# Substitutions in a nanobody against a DUF1318 protein

The starting design was a 112-residue nanobody with no reliably predicted position on its target, a DUF1318 domain-containing protein from Robiginitomaculum sp. All structures here, and all judgments of stronger, weaker or unchanged binding, came from computation rather than measurement.

Target sequence: MMKLATKFTSAVLALSLSVGGFALSASYASVAMAQTTSSKAIVDQAKTDNLVGERIDGYLALVNANAPAHVQAAVNEINIRRKSVYTKLARSGGTEVAVIARLSGEKLIAKAAPSTKIMGDDGVWRTR

Starting binder: EVQLVESGGGLVQAGGSLRLSCVASGITVSTHIMAWYRQPPGNERDWVATIYKKVILDADSVKGRFTVSRDNAKNTLYLQMNSLEPEDTATYYCWDKNSKIWGQGTLVTVSS

Computed backbone of the complex, before any changes:
């Protein structure tokens, strides 16, 4: 079965293609854009589902090792972006990446929703 | 003995500005992770901003309005508060993360 692209964002495809199609190919760009913006949304939902938490060292982690692959991919993508930000701040601030990551982790935990899983220095997950 | 003494609190109208000071003794503020916290009446203590070396982190609720700085020669930490809102009403505390010592606090009241 062809991958369903349910957004009908192009009148050109609705007019120029056969009536028998769902115009599914016209929405492929919309699905790709949703995927590129969805790593934060995937992680936000996964935090609500207690699949992902915030570590005090500044990075996301899976609470359960058996999380779906797309959740792990979203966590990895966001952690790469976080490391890039921490590296730039550490360079400009004259300190180490780990120090910036730790201070940022403390801020992220402090602002996290009350149900969020967090991990402190002891490596144990707790609910905020 | 580590001591942190806050000053500069008071009553200010909404939209106004105020600068808080925290004079430290027994530590060197330029080598410590220093922070401002605030405790609104009847609420828990909330983080405001942290300064360490050239790095500043601040809470989203104060970003763009509050500026933390320090004067190393005076061993003093500052919090410049602009565009004050009634929700900024709180006792403001200076904190040294390295020694885990709090100041006694200074009260800021923002009237509408």
């Amino acid at each position: 079965m062809m991958k369903l692209a349910t957004k009908f964002t192009s009148a050109v495809l609705a007019l120029s293609l056969s009536v028998g199609g769902f115009a599914l190919s016209a929405s492929y760009a919309s699905v790709a854009m949703a995927q590129t913006t969805s790593s934060k949304a995937i992680v936000d939902q996964a935090k609500t589902d207690n699949l992902v938490g915030e570590r005090i060292d500044g990075y996301l982690a899976l609470v359960n090792a058996n999380a779906p692959a797309h959740v792990q991919a979203a966590v990895n993508e966001i952690n790469i972006r976080r490391k890039s930000v921490y590296t730039k701040l550490a360079r400009s601030g004259g300190t180490e990446v780990a120090v910036i990551a730790r201070l940022s982790g403390e801020k992220l935990i402090a602002k996290a929703a009350p149900s969020t899983k967090i991990m402190g220095d002891d490596g144990v997950w707790r609910t905020r | 003995e580590v001591q942190l003494v806050e000053s500069g609190g008071g009553l200010v109208q909404a939209g106004g500005s105020l600068r808080l000071s925290c004079v430290a003794s027994g530590i060197t503020v330029s080598t410590h992770i220093m922070a401002w916290y605030r405790q609104p009446p009847g609420n828990e203590r909330d983080w405001v901003a942290t300064i360490y070396k050239k790095v500043i982190l601040d809470a989203d609720s104060v970003k763009g309005r509050f500026t933390v700085s320090r004067d190393n020669a005076k061993n003093t930490l500052y919090l410049q508060m602009n565009s004050l809102e009634p929700e900024d009403t709180a006792t403001y505390y200076c904190w040294d993360k390295n020694s885990k010592i709090w100041g006694q606090g200074t009260l800021v009241t923002v009237s509408s």

Residues are numbered sequentially along each chain, not by an antibody scheme. Each mutant was built on and compared with the template, the best design up to that point.

## The CDR2 loop

The first mutant carried K54->H in the binder's CDR2. With the template unplaced, K54 had no known partner. The predicted hold on the target loosened. The mutant also lacked a dependable pose, so no contact could explain the loss, and comparisons between such uncertain models deserve caution.

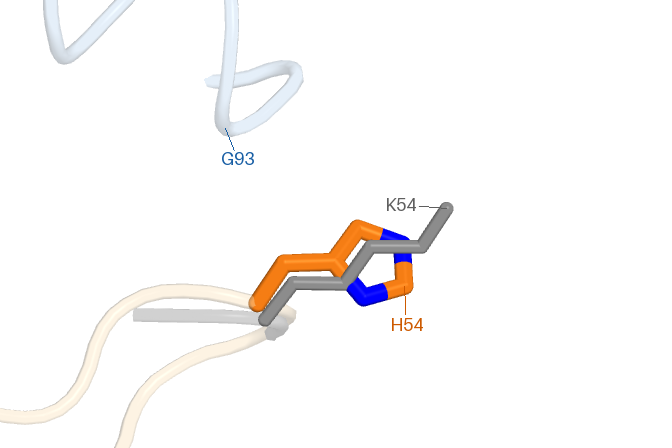
K54->H near target G93, with the old binder overlaid on the new pose, the old side chain gray, the new one orange and target residues blue. In every panel, a dashed line is a polar contact in that particular model; the description keeps to bonds found in a majority of the models.

T50->L and Y52->W together added hydrophobic bulk at two positions with no established contacts. In this mutant, modelled binding was weaker than in the template. No trustworthy interface appeared, and the effects of the two substitutions could not be separated.

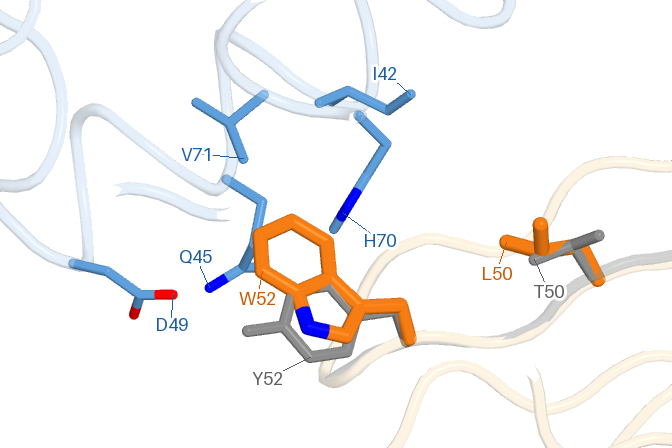
T50->L and Y52->W, overlaid on the new pose, with target I42, Q45, D49, H70 and V71.

Y52->K exchanged the same aromatic ring for a flexible, positively charged chain. The result was a loss of predicted affinity. The binder's position stayed uncertain, leaving the cause open.

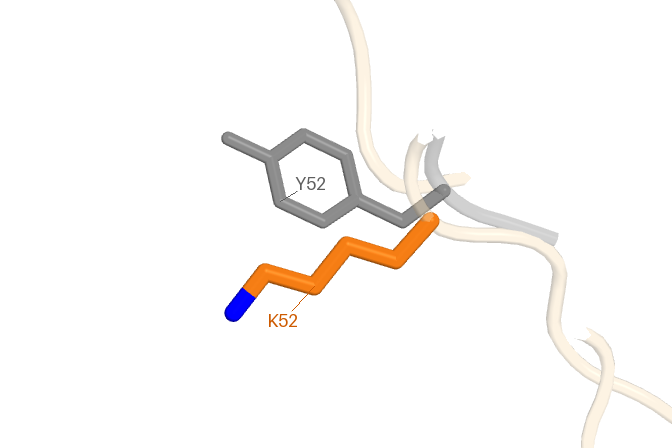
Y52->K, overlaid on the new pose, with no target residue close enough to draw.

Y52->F with K54->G removed the tyrosine's hydroxyl and the lysine's whole side chain. Judged against the template, the computed hold was looser. Again there was no reliable pose to interpret.

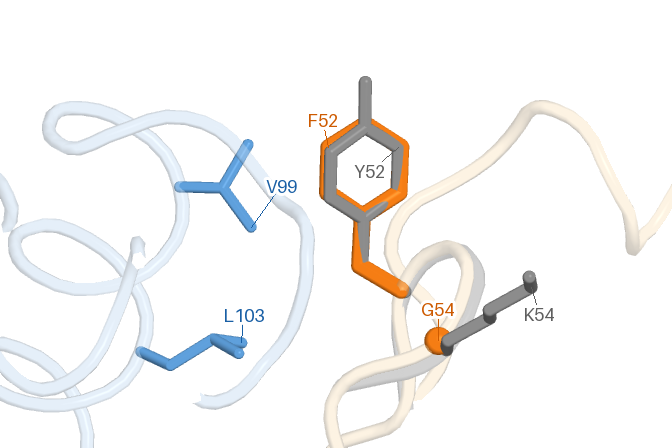
Y52->F and K54->G, overlaid on the new pose, with target V99 and L103.

V55->I lengthened a branched hydrophobic residue, also without known partners, by one carbon. This weakened predicted binding, and the isoleucine found no dependable contacts.

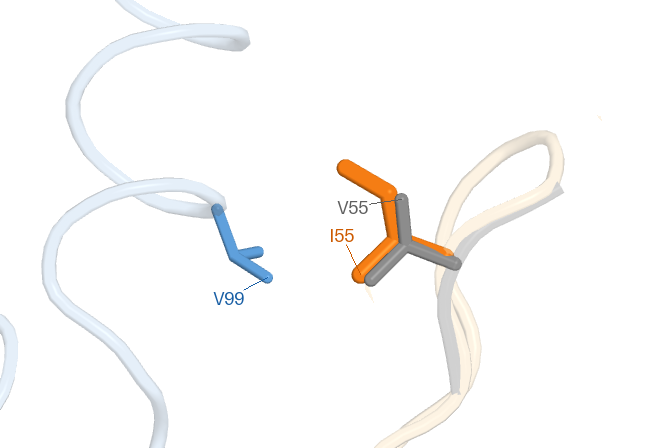
V55->I, overlaid on the new pose, near target V99.

## Across the three loops

In CDR3, K97->I replaced a charged residue of unknown contacts with a hydrophobic one. Expected affinity fell. The model was too uncertain to show whether charge or shape mattered.

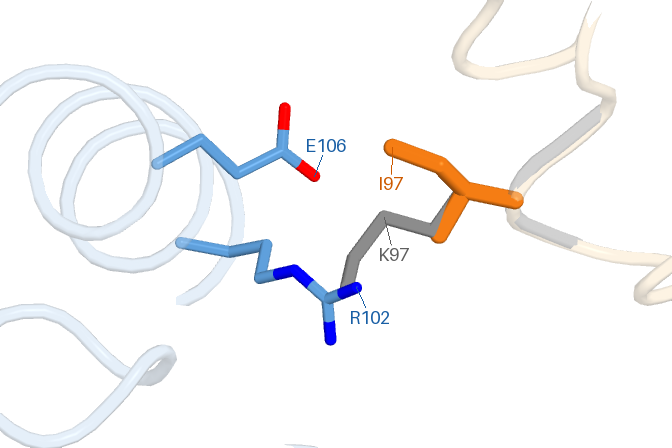
K97->I, overlaid on the new pose, with target R102 and E106.

K54->S and V55->T put small hydroxyl-bearing residues at two CDR2 positions already tried. With this pair, the modelled hold loosened. Neither new residue could be assigned a partner.

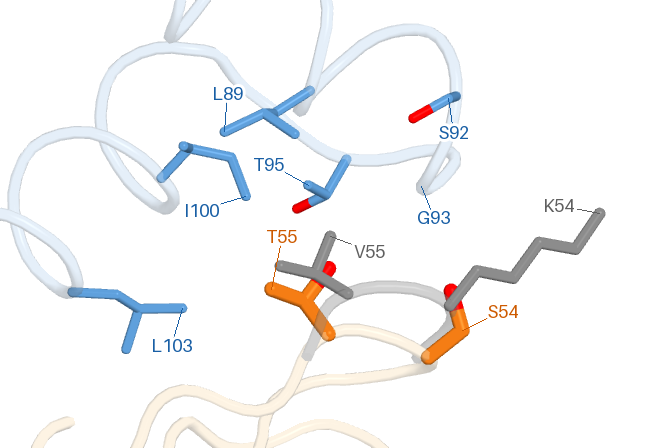
K54->S and V55->T with target L89, S92, G93, T95, I100 and L103.

D58->N neutralized a CDR2 aspartate, likewise unplaced, while keeping its size. The mutant was predicted to bind more weakly than the template, with no settled pose to say why.

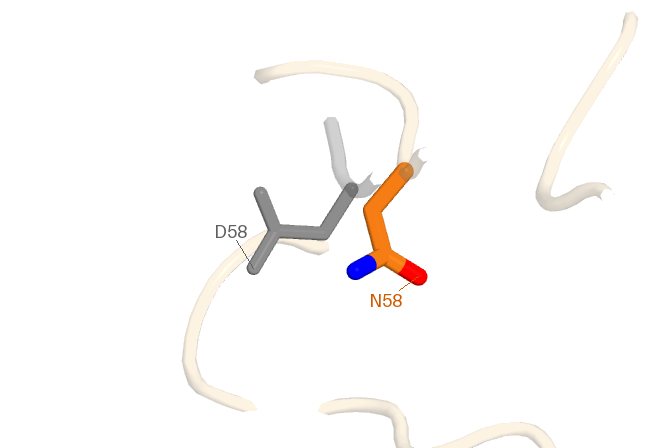
D58->N, with no target residue close enough to draw.

In CDR1, T28->I turned a polar residue with no known contacts into a hydrophobic one. Predicted affinity came out about level. The binder remained unplaced, and the starting design stayed the template.

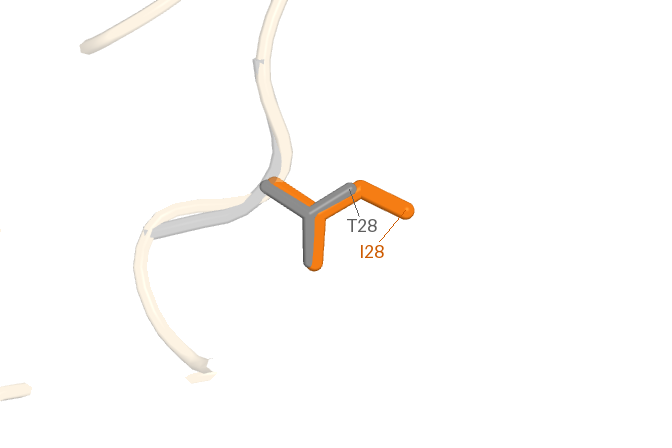
T28->I, overlaid on the new pose, with no target residue close enough to draw.

T50->N and V55->M introduced an amide and a long, flexible hydrophobic chain into CDR2, where neither old residue had defined partners. Against the template, the computed hold was firmer, and this mutant became the new template.

The binder now had a credible pose. Its N50 lay against target L103 and E106, hydrogen bonding to the backbone of the first and also to the second. Its M55 packed against target M2, T95, I100 and L103. The amide probably helped fix the orientation while methionine molded to a largely nonpolar patch, perhaps more readily than branched valine, isoleucine or threonine could. Neither substitution was tested alone, so the credit belonged to the pair.

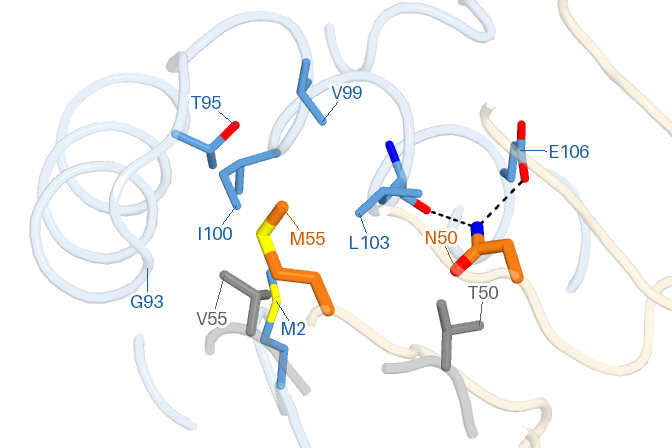
T50->N and V55->M with target M2, G93, T95, V99, I100, L103 and E106.

Y52->S removed a binder ring that, in the new template, rested on target V99 and L103. This greatly weakened predicted binding, and the pose became unreliable. Serine was probably too small to cover those hydrophobic side chains. Size may not have been everything, since tryptophan and phenylalanine had also fared worse, though only alongside other substitutions in an unplaced binder.

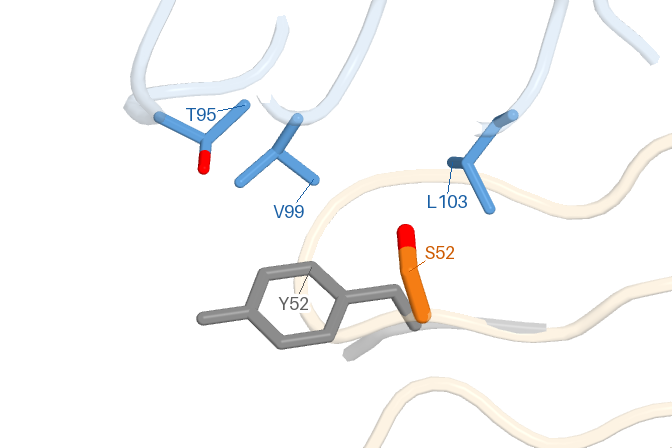
Y52->S, laid onto the template's pose, with target T95, V99 and L103.

## Around target R102 and K107

K97->L altered a binder lysine that packed against target R102, bringing two positive charges close together. Computed affinity dropped sharply, and the binder lost its defined position. Relieving the apparent repulsion did not pay. As with isoleucine earlier, a nonpolar residue may simply have been ill suited to this charged part of the target.

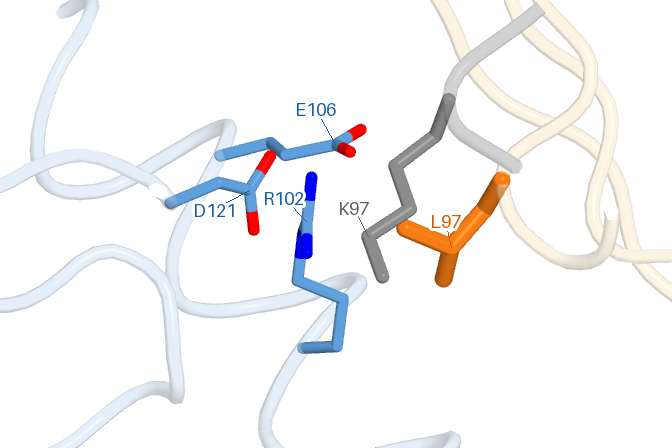
K97->L with target R102, E106 and D121.

The next mutant combined K97->L with L57->I, which shifted the branch point of a binder leucine touching target M2, L103 and K107. With both, the predicted hold loosened greatly and no reliable pose remained. K97->L had done as much alone, so this showed only that isoleucine at 57 did not rescue it.

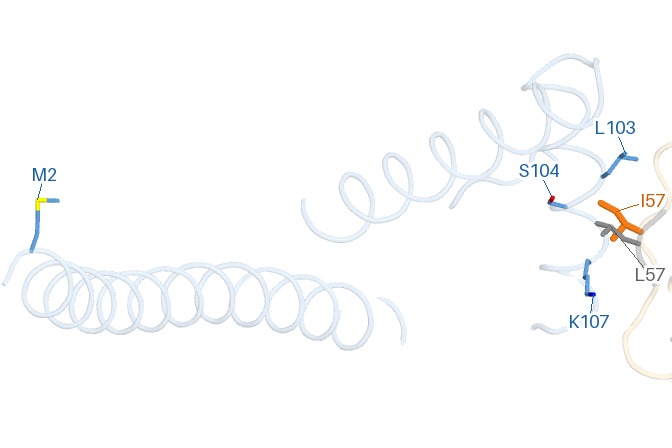
L57->I with target M2, L103, S104 and K107.

I33->V shortened a CDR1 residue that leaned on target R102, while D58->K reversed the charge of a binder residue whose backbone hydrogen bonded to target K107. In this mutant, modelled binding was far weaker than in the template, and the pose was lost. Reduced packing or a new positive charge near K107 could have been responsible, but neither was isolated.

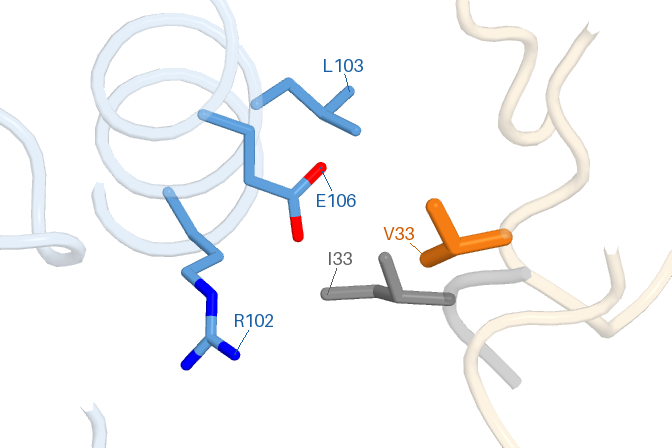
I33->V with target R102, L103 and E106.

L57->M gave an unbranched chain to the binder position that contacted target M2, L103 and K107. It brought a gain in predicted affinity and was carried forward in the template. The methionine kept L103 and reached S104, but no longer touched M2 or K107. Its flexibility may have allowed a better fit against the helix, although the contacts alone did not explain the gain.

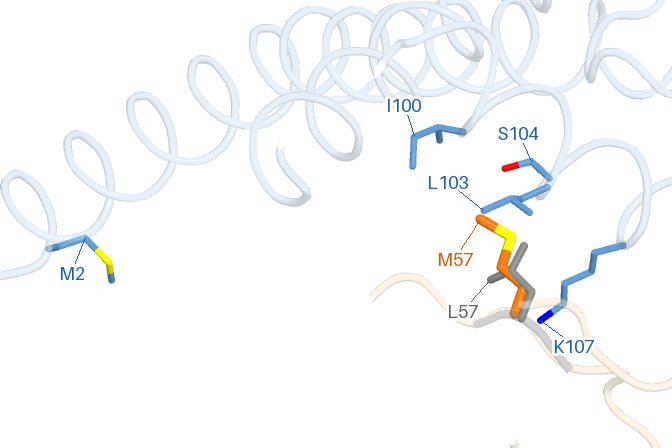
L57->M with target M2, I100, L103, S104 and K107.

K97->R kept the positive charge of the binder lysine lying against target R102 but spread it over a guanidinium group. Judged against the template, the computed hold was much firmer, and this mutant took its place.

R97 formed salt bridges with target E106 and D121 and hydrogen bonds to the backbones of target I56 and R102. It also packed against target I56, R102 and D121, and binder I33 gained a contact with target L103. The like charge of R102 remained close, but the acidic partners probably outweighed it. Arginine can donate hydrogen bonds in several directions at once, which would explain its advantage over lysine, while leucine and isoleucine have no side-chain donors.

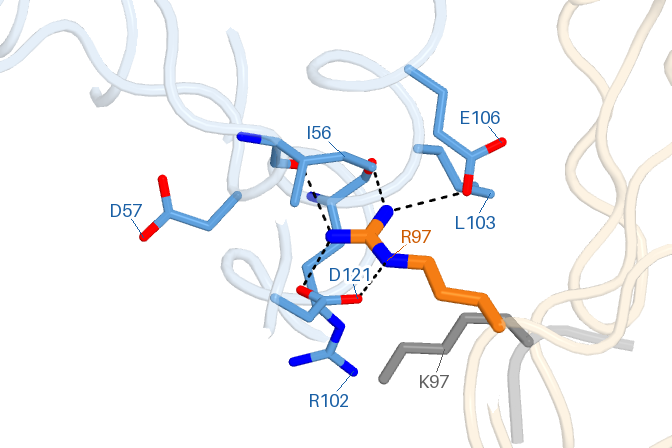
K97->R with target I56, D57, R102, L103, E106 and D121.

## What the target wants from a binder

The best design carried T50->N, V55->M, L57->M and K97->R. It had a confidently modelled interface and was predicted to bind far better than the start.

Final binder: EVQLVESGGGLVQAGGSLRLSCVASGITVSTHIMAWYRQPPGNERDWVANIYKKMIMDADSVKGRFTVSRDNAKNTLYLQMNSLEPEDTATYYCWDRNSKIWGQGTLVTVSS

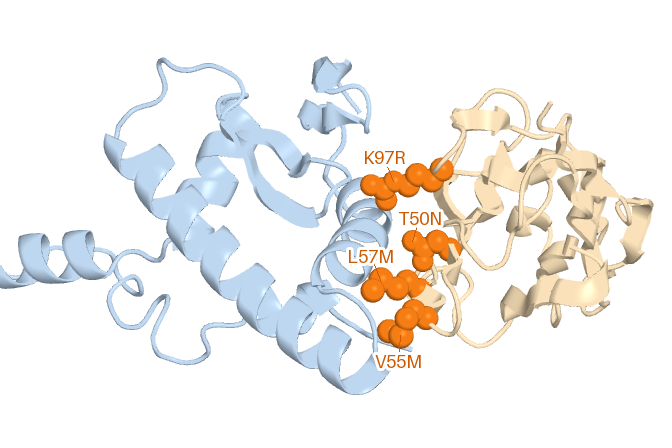
The final complex, with the target pale blue, the binder pale orange and the substituted side chains as orange spheres.

The predictions favored hydrophobic cover for the target's helix around L103. In the final model, binder Y52 lay on target V99 and L103, M55 on I100, M57 on M2, L103 and S104, and I33 on R102 and L103. Tyrosine was preferred at 52 and flexible methionine at 57, with methionine at 55 supported only together with asparagine at 50.

They also favored polar partners around that patch, above all arginine at binder position 97 to bridge target E106 and D121. Binder N50 and framework W47 both hydrogen bonded to target E106, the backbone of binder D58 bonded to target K107, and framework D60 formed salt bridges with target K107 and K111. W47 and D60 were never varied, so their importance was inferred from contacts alone.

The predictions argued against a small residue at binder position 52, an aliphatic one at 97, and shortening I33 while making position 58 positive. A nearby like charge was, by itself, a poor reason to remove a charged side chain.